# A nanobody against the strand and helix of a zinc ribbon protein

A tyrosine on a β-strand offers a binding partner both an aromatic ring to lean against and a backbone to hydrogen-bond with. Such a residue marks this site on a zinc ribbon domain-containing protein from Sulfolobaceae, where it lies near a helical surface and a loop. All structures and outcomes described here come from computational prediction, and none is measured.

Target sequence: MRKMERQIEVGVKCKECGTINKRGRLFCYNCGSLIENEEVKDKILTTYLYNIVTNIDKMSEVLDAKKDYVLGDSLKADYYIEFKDHIELIFIIKSYNEFIRFIPASVNKNRIRYVLILAFKEKNVLEMANMRDDVDMYKLAIIHGEYKLIPLTNNNEK

Starting nanobody: QVQLVESGGGLVQPGGSLRLSCAASGIDGIALLMGWYRQAPGKQRELVARSNNDGSTKYADSVKGRFTISRDNDKSTVYLQMNSLKPEDTAVYYCNILQLNGSSFSLSNSWGQGTQVTVSS

Predicted starting complex, target first:
Amino acid sequence: MRKMERQIEVGVKCKECGTINKRGRLFCYNCGSLIENEEVKDKILTTYLYNIVTNIDKMSEVLDAKKDYVLGDSLKADYYIEFKDHIELIFIIKSYNEFIRFIPASVNKNRIRYVLILAFKEKNVLEMANMRDDVDMYKLAIIHGEYKLIPLTNNNEK
Amino acid sequence: QVQLVESGGGLVQPGGSLRLSCAASGIDGIALLMGWYRQAPGKQRELVARSNNDGSTKYADSVKGRFTISRDNDKSTVYLQMNSLKPEDTAVYYCNILQLNGSSFSLSNSWGQGTQVTVSS
């Protein structure tokens, strides 16, 4: 009893399922959802930026970029990049429930490309990888201690 | 603020060589890429060569095998060695740096003033 009370280990509560996780875990051991903080989000975004910089000839045409962009009343992107001919909205999807509830705008008025970074562990097969032409999807993986973004939508049609 | 100082342009005969230099100062973040673009009269600015922070490079098809980009990270300087120059290479050449600011997480493009390269007999 006394040992249990005195062994207070600082834990982080999973926002999806409420399970207390040991400090330093990236994914909840119970539900696989991301245990987010600003450092993790910044590292995911930096990984994405490095990925697109090496593969996009149009990076010189970036007009604006910022964190925490709100489109309309309710669609909150983690990052926004404005190019001369289109806009990218980047979403870090932190759980399976968040993924299945994600609804991009039904009308693409601003030449918007939606980038979904699936930052959760999922045991089920993701069957919705190519649901719209204006949506690109990546899965976050940790390989040898490094963050990697694995394309799910085959970006060959860019 | 980032300042880019370009040098090395000029007039050269076909088949000749030039080396462009771009010295950068005031980088306050991660230089995601450093590169060279060019703009000929009546045309849009196009990528010539770029050097990414991971050491990878990219070249326009029209210059592959003739141009070489290199980078001196200690001096924040990027070079473009241009060999076997053709009249079609005549353009204003611009240095470009894309920087990721660590505190605001913003992206910024910085451009040099441009240096004229003229390939003519």

Residues are numbered sequentially along each chain, without an antibody numbering scheme.

The tyrosine is the target's Y79. In the starting model, binder F105 in CDR3 hydrogen-bonds to it through the backbone and nestles among target D42, L45, T46, L49, K67 and Y79. Leucines from CDR1 and CDR3 cover target L49, Y50, V53, M59, V62 and A65. CDR2 supplies polar contacts: binder R50 bonds to the backbone of target V53 and T54, and binder K58 forms a salt bridge with target D57.

Each trial mutates the template, meaning the best binder so far. The mutations come in pairs, so an outcome belongs to the pair.

## CDR3 and the methionine loop

Trial 1 introduces L98A and N109M, and predicted binding is essentially unchanged. In the template, binder L98 rests against target M59, while binder N109 hydrogen-bonds to the backbone of target M59 and S60. In the variant the pose shifts, both new residues touch target V53, and the new methionine takes over the contact with M59. The added nonpolar contact may roughly offset the lost hydrogen bonds. The starting design remains the template.

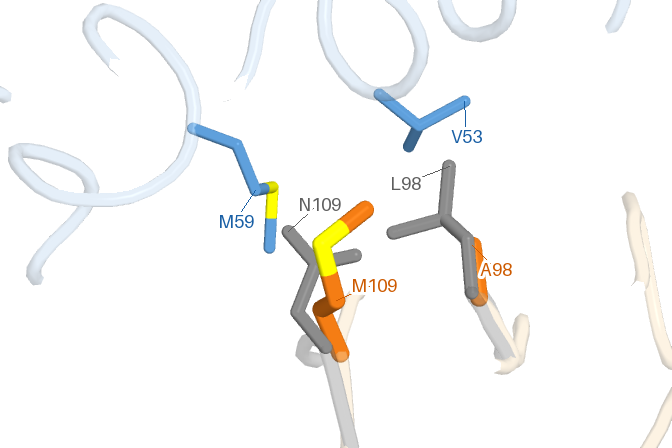
L98A and N109M near target V53 and M59, with the old binder laid onto the new pose, old side chains in gray, new ones in orange and target residues in blue. Dashes in these pictures mark polar contacts in a single prediction; the text follows the consensus of the predictions, so the two can differ.

## The helix flank and the strand

Trial 2, with D54Y and S106E, ranks worse. Both original residues are peripheral: binder D54 grazes target T54, and binder S106 brushes target A65 and Y79. The variant cannot be placed reliably on the target, so its contacts cannot show whether the added bulk or the relocated negative charge is responsible.

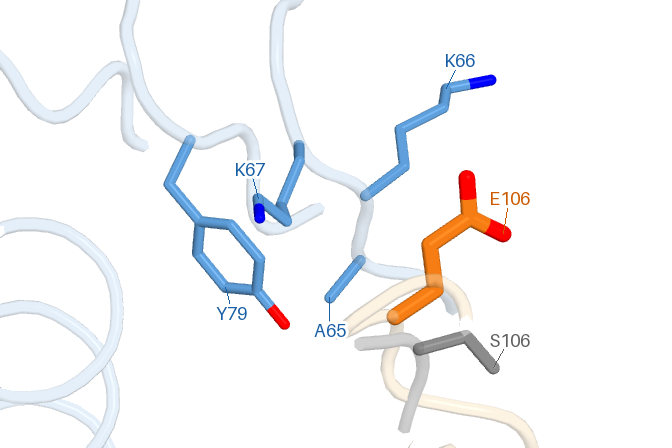
S106E beside target A65, K66, K67 and Y79.

In trial 3, N52F and F105Y reduce predicted binding. Binder N52 in CDR2 originally lies against target T54, and F105 occupies the pocket between the target's helix and Y79. One mutation replaces a small amide with a ring, and the other adds a hydroxyl to a side chain already closely surrounded. Crowding is plausible at either place, though no dependable pose emerges to confirm it.

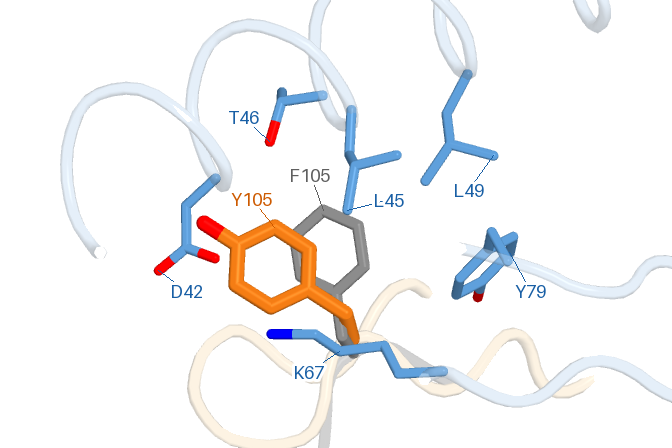
F105Y among target D42, L45, T46, L49, K67 and Y79.

Trial 4 pairs I30L with S104V and ranks worse. Binder I30 in CDR1 only skims target Y50, and binder S104 in CDR3 has no lasting contact with the target. The variant's placement is uncertain, and such sparse contacts do not explain the loss.

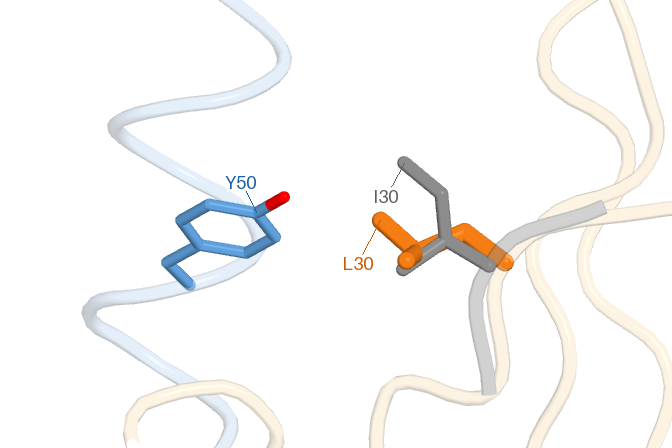
I30L next to target Y50.

Trial 5 combines N52H with F105Y, and predicted binding is reduced. Histidine is smaller and more polar than the phenylalanine tried earlier beside target T54, yet the complex again has no well-defined arrangement. Suspicion falls on the shared tyrosine, although a ring at binder position 52 may be unwelcome too.

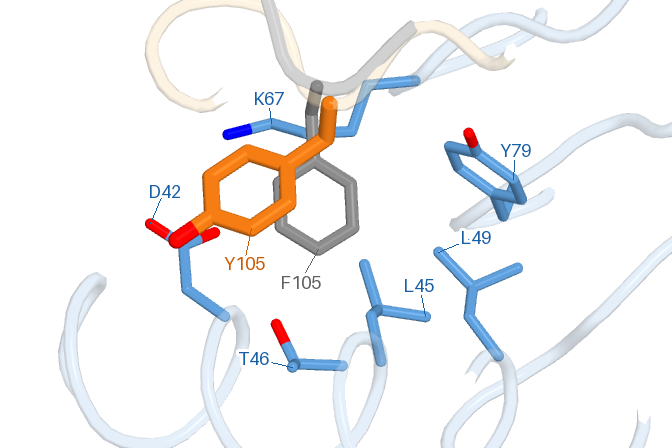
F105Y with target Y79, K67 and the helix residues D42, L45, T46 and L49.

With I30K and N96D, trial 6 ranks worse. These mutations put charges at the margins, where binder I30 lightly meets target Y50 and binder N96, at the base of CDR3, just reaches target S60. Charges are costly to shield from water without a partner, but with no trustworthy pose this explanation remains a guess.

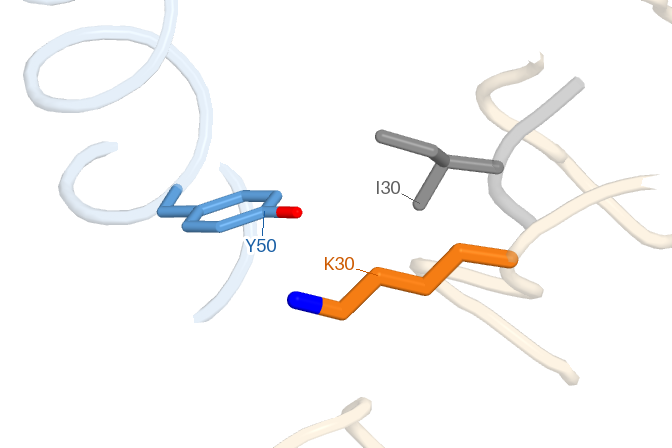
I30K near target Y50, with the variant laid onto the earlier design's pose.

Trial 7 makes D54T and F105Y, which reduce predicted binding. Binder position 52 is untouched this time, and D54 has only a glancing contact with target T54, yet the pose again becomes uncertain. Three losses with different partners suggest that the pocket beside target Y79 accommodates tyrosine poorly, though F105Y is never tested alone.

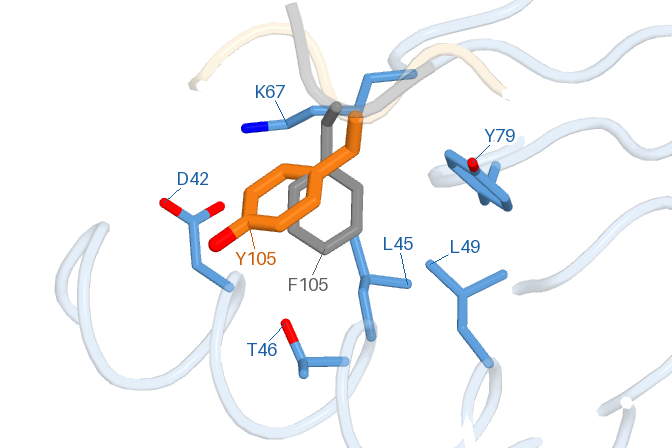
F105Y in the pocket formed by target D42, L45, T46, L49, K67 and Y79.

Trial 8 brings N96Q and S106F, and the design ranks worse. Both mutations enlarge CDR3 residues at the edge of the interface, the first near target S60 and the second near target A65 and Y79. A phenylalanine could in principle pack against the strand, but the prediction gives no settled pose to support that.

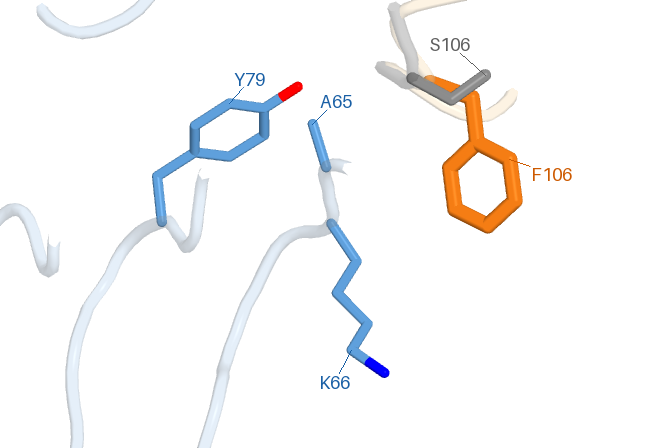
S106F alongside target A65, K66 and Y79.

## The hydrophobic surface around target L49 and V53

N52Q and L100A, in trial 9, reduce predicted binding. Glutamine lengthens the binder's amide beside target T54, while alanine removes most of the CDR3 side chain that covers target L49. Loss of hydrophobic cover is a reasonable inference, although the variant's contacts cannot be assigned with confidence.

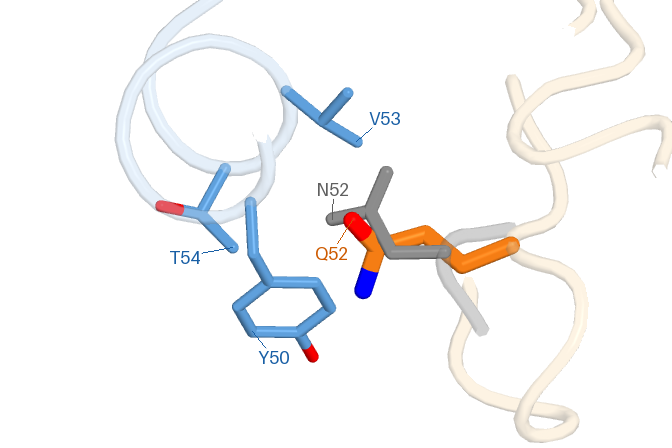
N52Q near target Y50, V53 and T54.

Trial 10 tests L98I with L107N and ranks worse. In the template, binder L98 meets target M59, and binder L107 lies across target L49, V62 and A65. Asparagine is close to leucine in size, but these nonpolar side chains offer its amide no hydrogen-bond partner. That mismatch, or the altered branching at position 98, may be why no clear pose forms. The template is still the starting design.

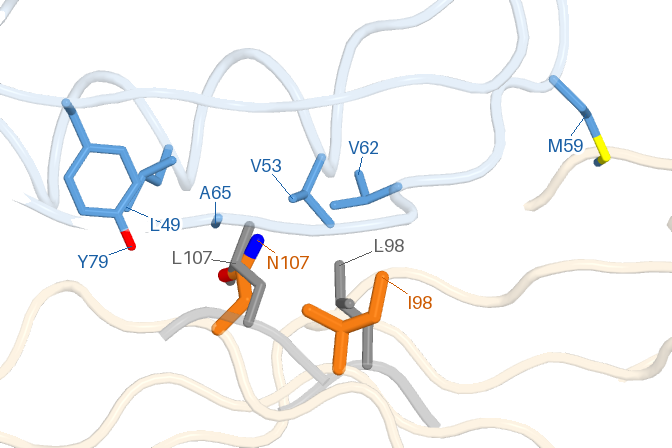
L107N and L98I with target L49, V53, M59, V62, A65 and Y79.

Trial 11 introduces L33T and L100F, and predicted binding is improved. Both binder positions keep their partners: T33 in CDR1 touches target V53, and F100 in CDR3 touches target L49. Elsewhere, binder R50 loses its hydrogen bond to the backbone of target T54. The smaller threonine or the broader ring may fit the helix more comfortably in this pose, but the contacts do not clearly explain the gain. Both mutations enter the template.

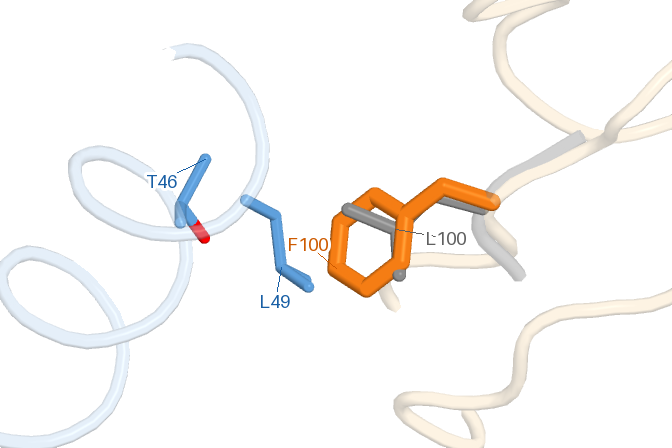
L100F beside target T46 and L49.

## The Y79 pocket and the end of the helix

In trial 12, the design carrying S56R and F105V ranks far better. Binder S56 in CDR2 scarcely reaches target T54, whereas the longer arginine hydrogen-bonds to its backbone. Binder V105 gives up the phenylalanine's contact with target L45 but retains D42, K67 and Y79, along with the backbone hydrogen bond to Y79.

The pose also shifts. Binder R50 trades its bond to the backbone of target V53 for one to M59 and comes against target I56, while binder T33 reaches target M59. Binder N52 and L107 lose contact with target T54 and V62, respectively. A smaller residue in the pocket may let the nanobody settle differently, with the arginine securing CDR2, but the two effects cannot be separated. Both mutations are carried forward.

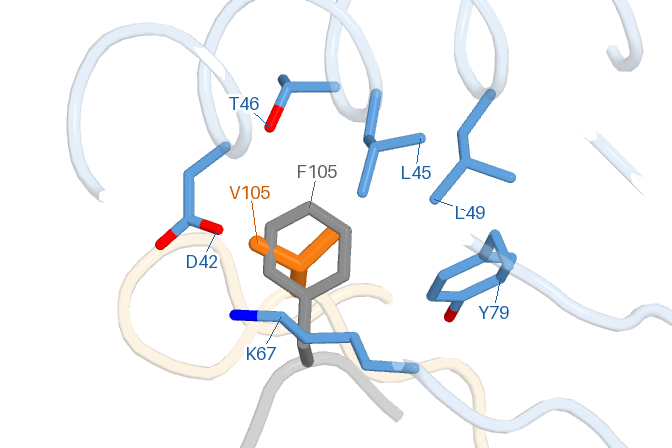
F105V among target D42, L45, T46, L49, K67 and Y79.

Trial 13 applies V105T and S106K, and predicted binding is greatly reduced. In the template, binder V105 sits against target D42, K67 and Y79, with binder S106 at the fringe of Y79. Threonine keeps valine's shape but exchanges a methyl for a hydroxyl, and lysine adds positive charge in the neighbourhood of target K67. No reliable pose results. Either could be responsible, though a poor tolerance for hydroxyls in the pocket would agree with the F105Y trials.

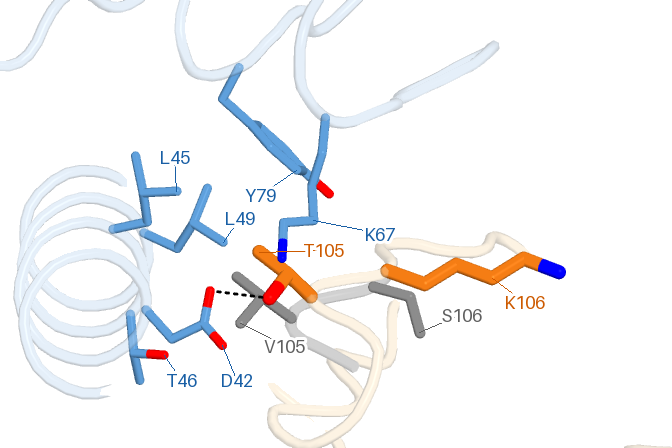
V105T and S106K with target D42, L45, T46, L49, K67 and Y79.

## CDR2 and the target's exposed backbone

Trial 14, with L32M and N52V, ranks worse. Methionine preserves the CDR1 leucine's contacts with target Y50 and V53. Binder N52 now hydrogen-bonds to the backbone of target V53 and touches I56, whereas valine touches target T54 and I56 without that bond. Binder R50 also loses its bonds to the backbone of target I56 and M59. Binder L98 and L107 gain contact with target V53 as T33 loses it, but the rearranged packing apparently does not repay the lost hydrogen bonds.

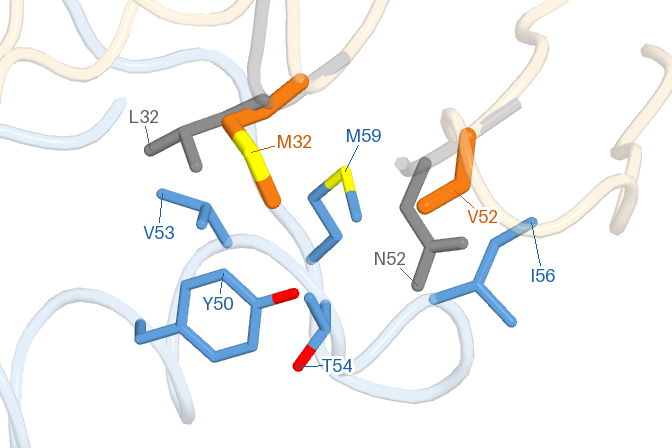
L32M and N52V near target Y50, V53, T54, I56 and M59.

R50K and L98H, in trial 15, sharply reduce predicted binding. Binder R50 bonds to the backbone of both target I56 and M59. Lysine keeps the I56 bond but exchanges M59 for S60. Binder H98 replaces leucine's nonpolar contact with target V62 by hydrogen bonds to the backbone of M59 and V62.

Binder K58 gains a salt bridge to target D57, but the one between framework R45 and target E61 disappears, as do the contacts of binder L32 with target Y50 and binder T33 with target V53. The new polar bonds seem to come at the expense of the wider fit. The design from trial 12 remains the template.

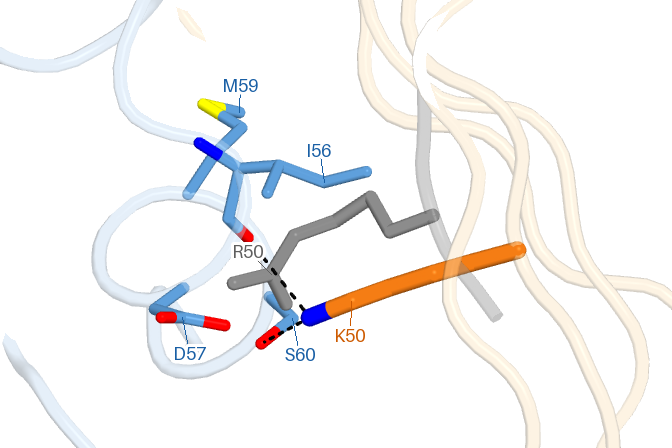
R50K beside target I56, D57, M59 and S60.

## CDR3 across helix, loop and strand

Trial 16 makes F100L and N109T, and the design ranks better. The restored leucine at binder position 100 keeps the ring's contacts with target L49 and Y50 but releases T46, which binder V105 now touches. Binder T109 bonds to the backbone of target V62, as the asparagine does in the template, and binder L107 moves from target L49 to I81. A modest repacking of CDR3 may account for the gain. Since opposite exchanges at position 100 both occur in improved designs, neither residue is shown to be superior there. The template takes both mutations.

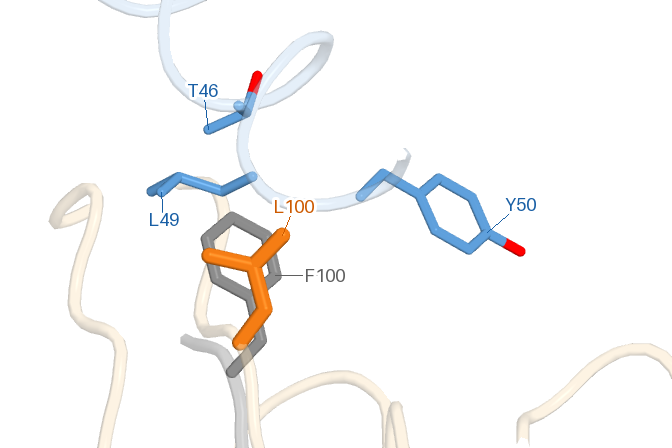
F100L against target T46, L49 and Y50.

Trial 17 combines A31V with V105F and ranks far worse. Binder A31 in CDR1 makes no persistent target contact, while binder V105 fits among target D42, L45, T46, K67 and Y79. The variant cannot be positioned with confidence. Read alongside trial 12, this suggests that the shifted pose leaves too little room for phenylalanine, although A31V could also disturb its own loop. Neither mutation is kept.

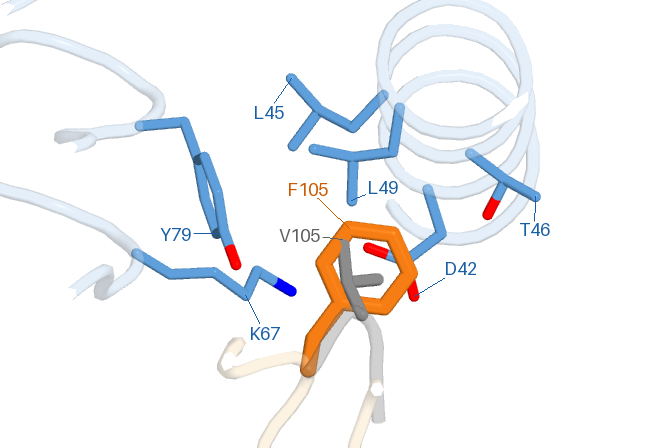
V105F among target D42, L45, T46, L49, K67 and Y79.

## The whole interface

The best design is that of trial 16, which ranks far better than the start and has a confidently predicted interface. It carries L33T, S56R, F105V and N109T, with position 100 back at leucine.

Final nanobody: QVQLVESGGGLVQPGGSLRLSCAASGIDGIALTMGWYRQAPGKQRELVARSNNDGRTKYADSVKGRFTISRDNDKSTVYLQMNSLKPEDTAVYYCNILQLNGSSVSLSTSWGQGTQVTVSS

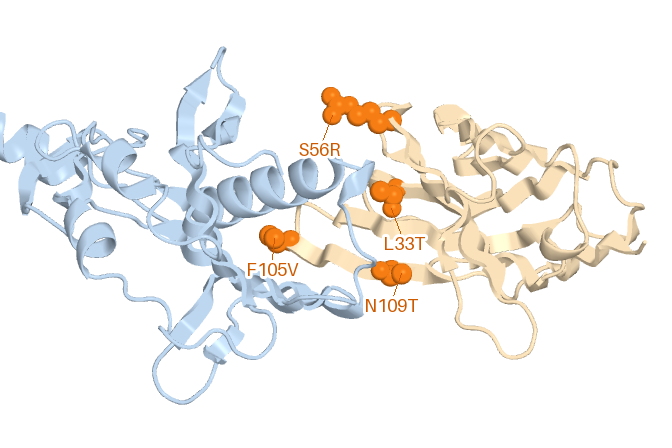
The whole final complex, with the target in pale blue, the binder in pale orange and the side chains that differ from the start as orange spheres.

At the strand, the predictions favor backbone hydrogen bonds from binder positions 105 and 107 to target Y79. The preferred designs have a compact, nonpolar valine at 105, and in the best the leucine at 107 covers target A65 and I81. Along the helix, the predictions favor hydrophobic side chains at binder positions 32 and 100, which together cover target L49, Y50 and V53. Binder T33 meets target V53 and M59, and binder L98 meets target V62.

Toward the end of the helix and the loop, the predictions favor polar residues that can reach the target's backbone: binder R50 to M59, N52 to V53, R56 to T54, K58 to D57 and T109 to V62. Binder N53 adds a hydrogen bond to target Y50, and framework R45 pairs with target E61.

The changes to avoid, each judged only as part of a pair, are a hydroxyl at binder position 105 or a return to phenylalanine there, replacement of N52, lysine at 50, polar residues at 98 or 107, alanine at 100, and bulky or charged residues at 106. Overall, the predictions favor closely fitted nonpolar side chains beside the strand and helix, bordered by hydrogen bonds to the target's backbone.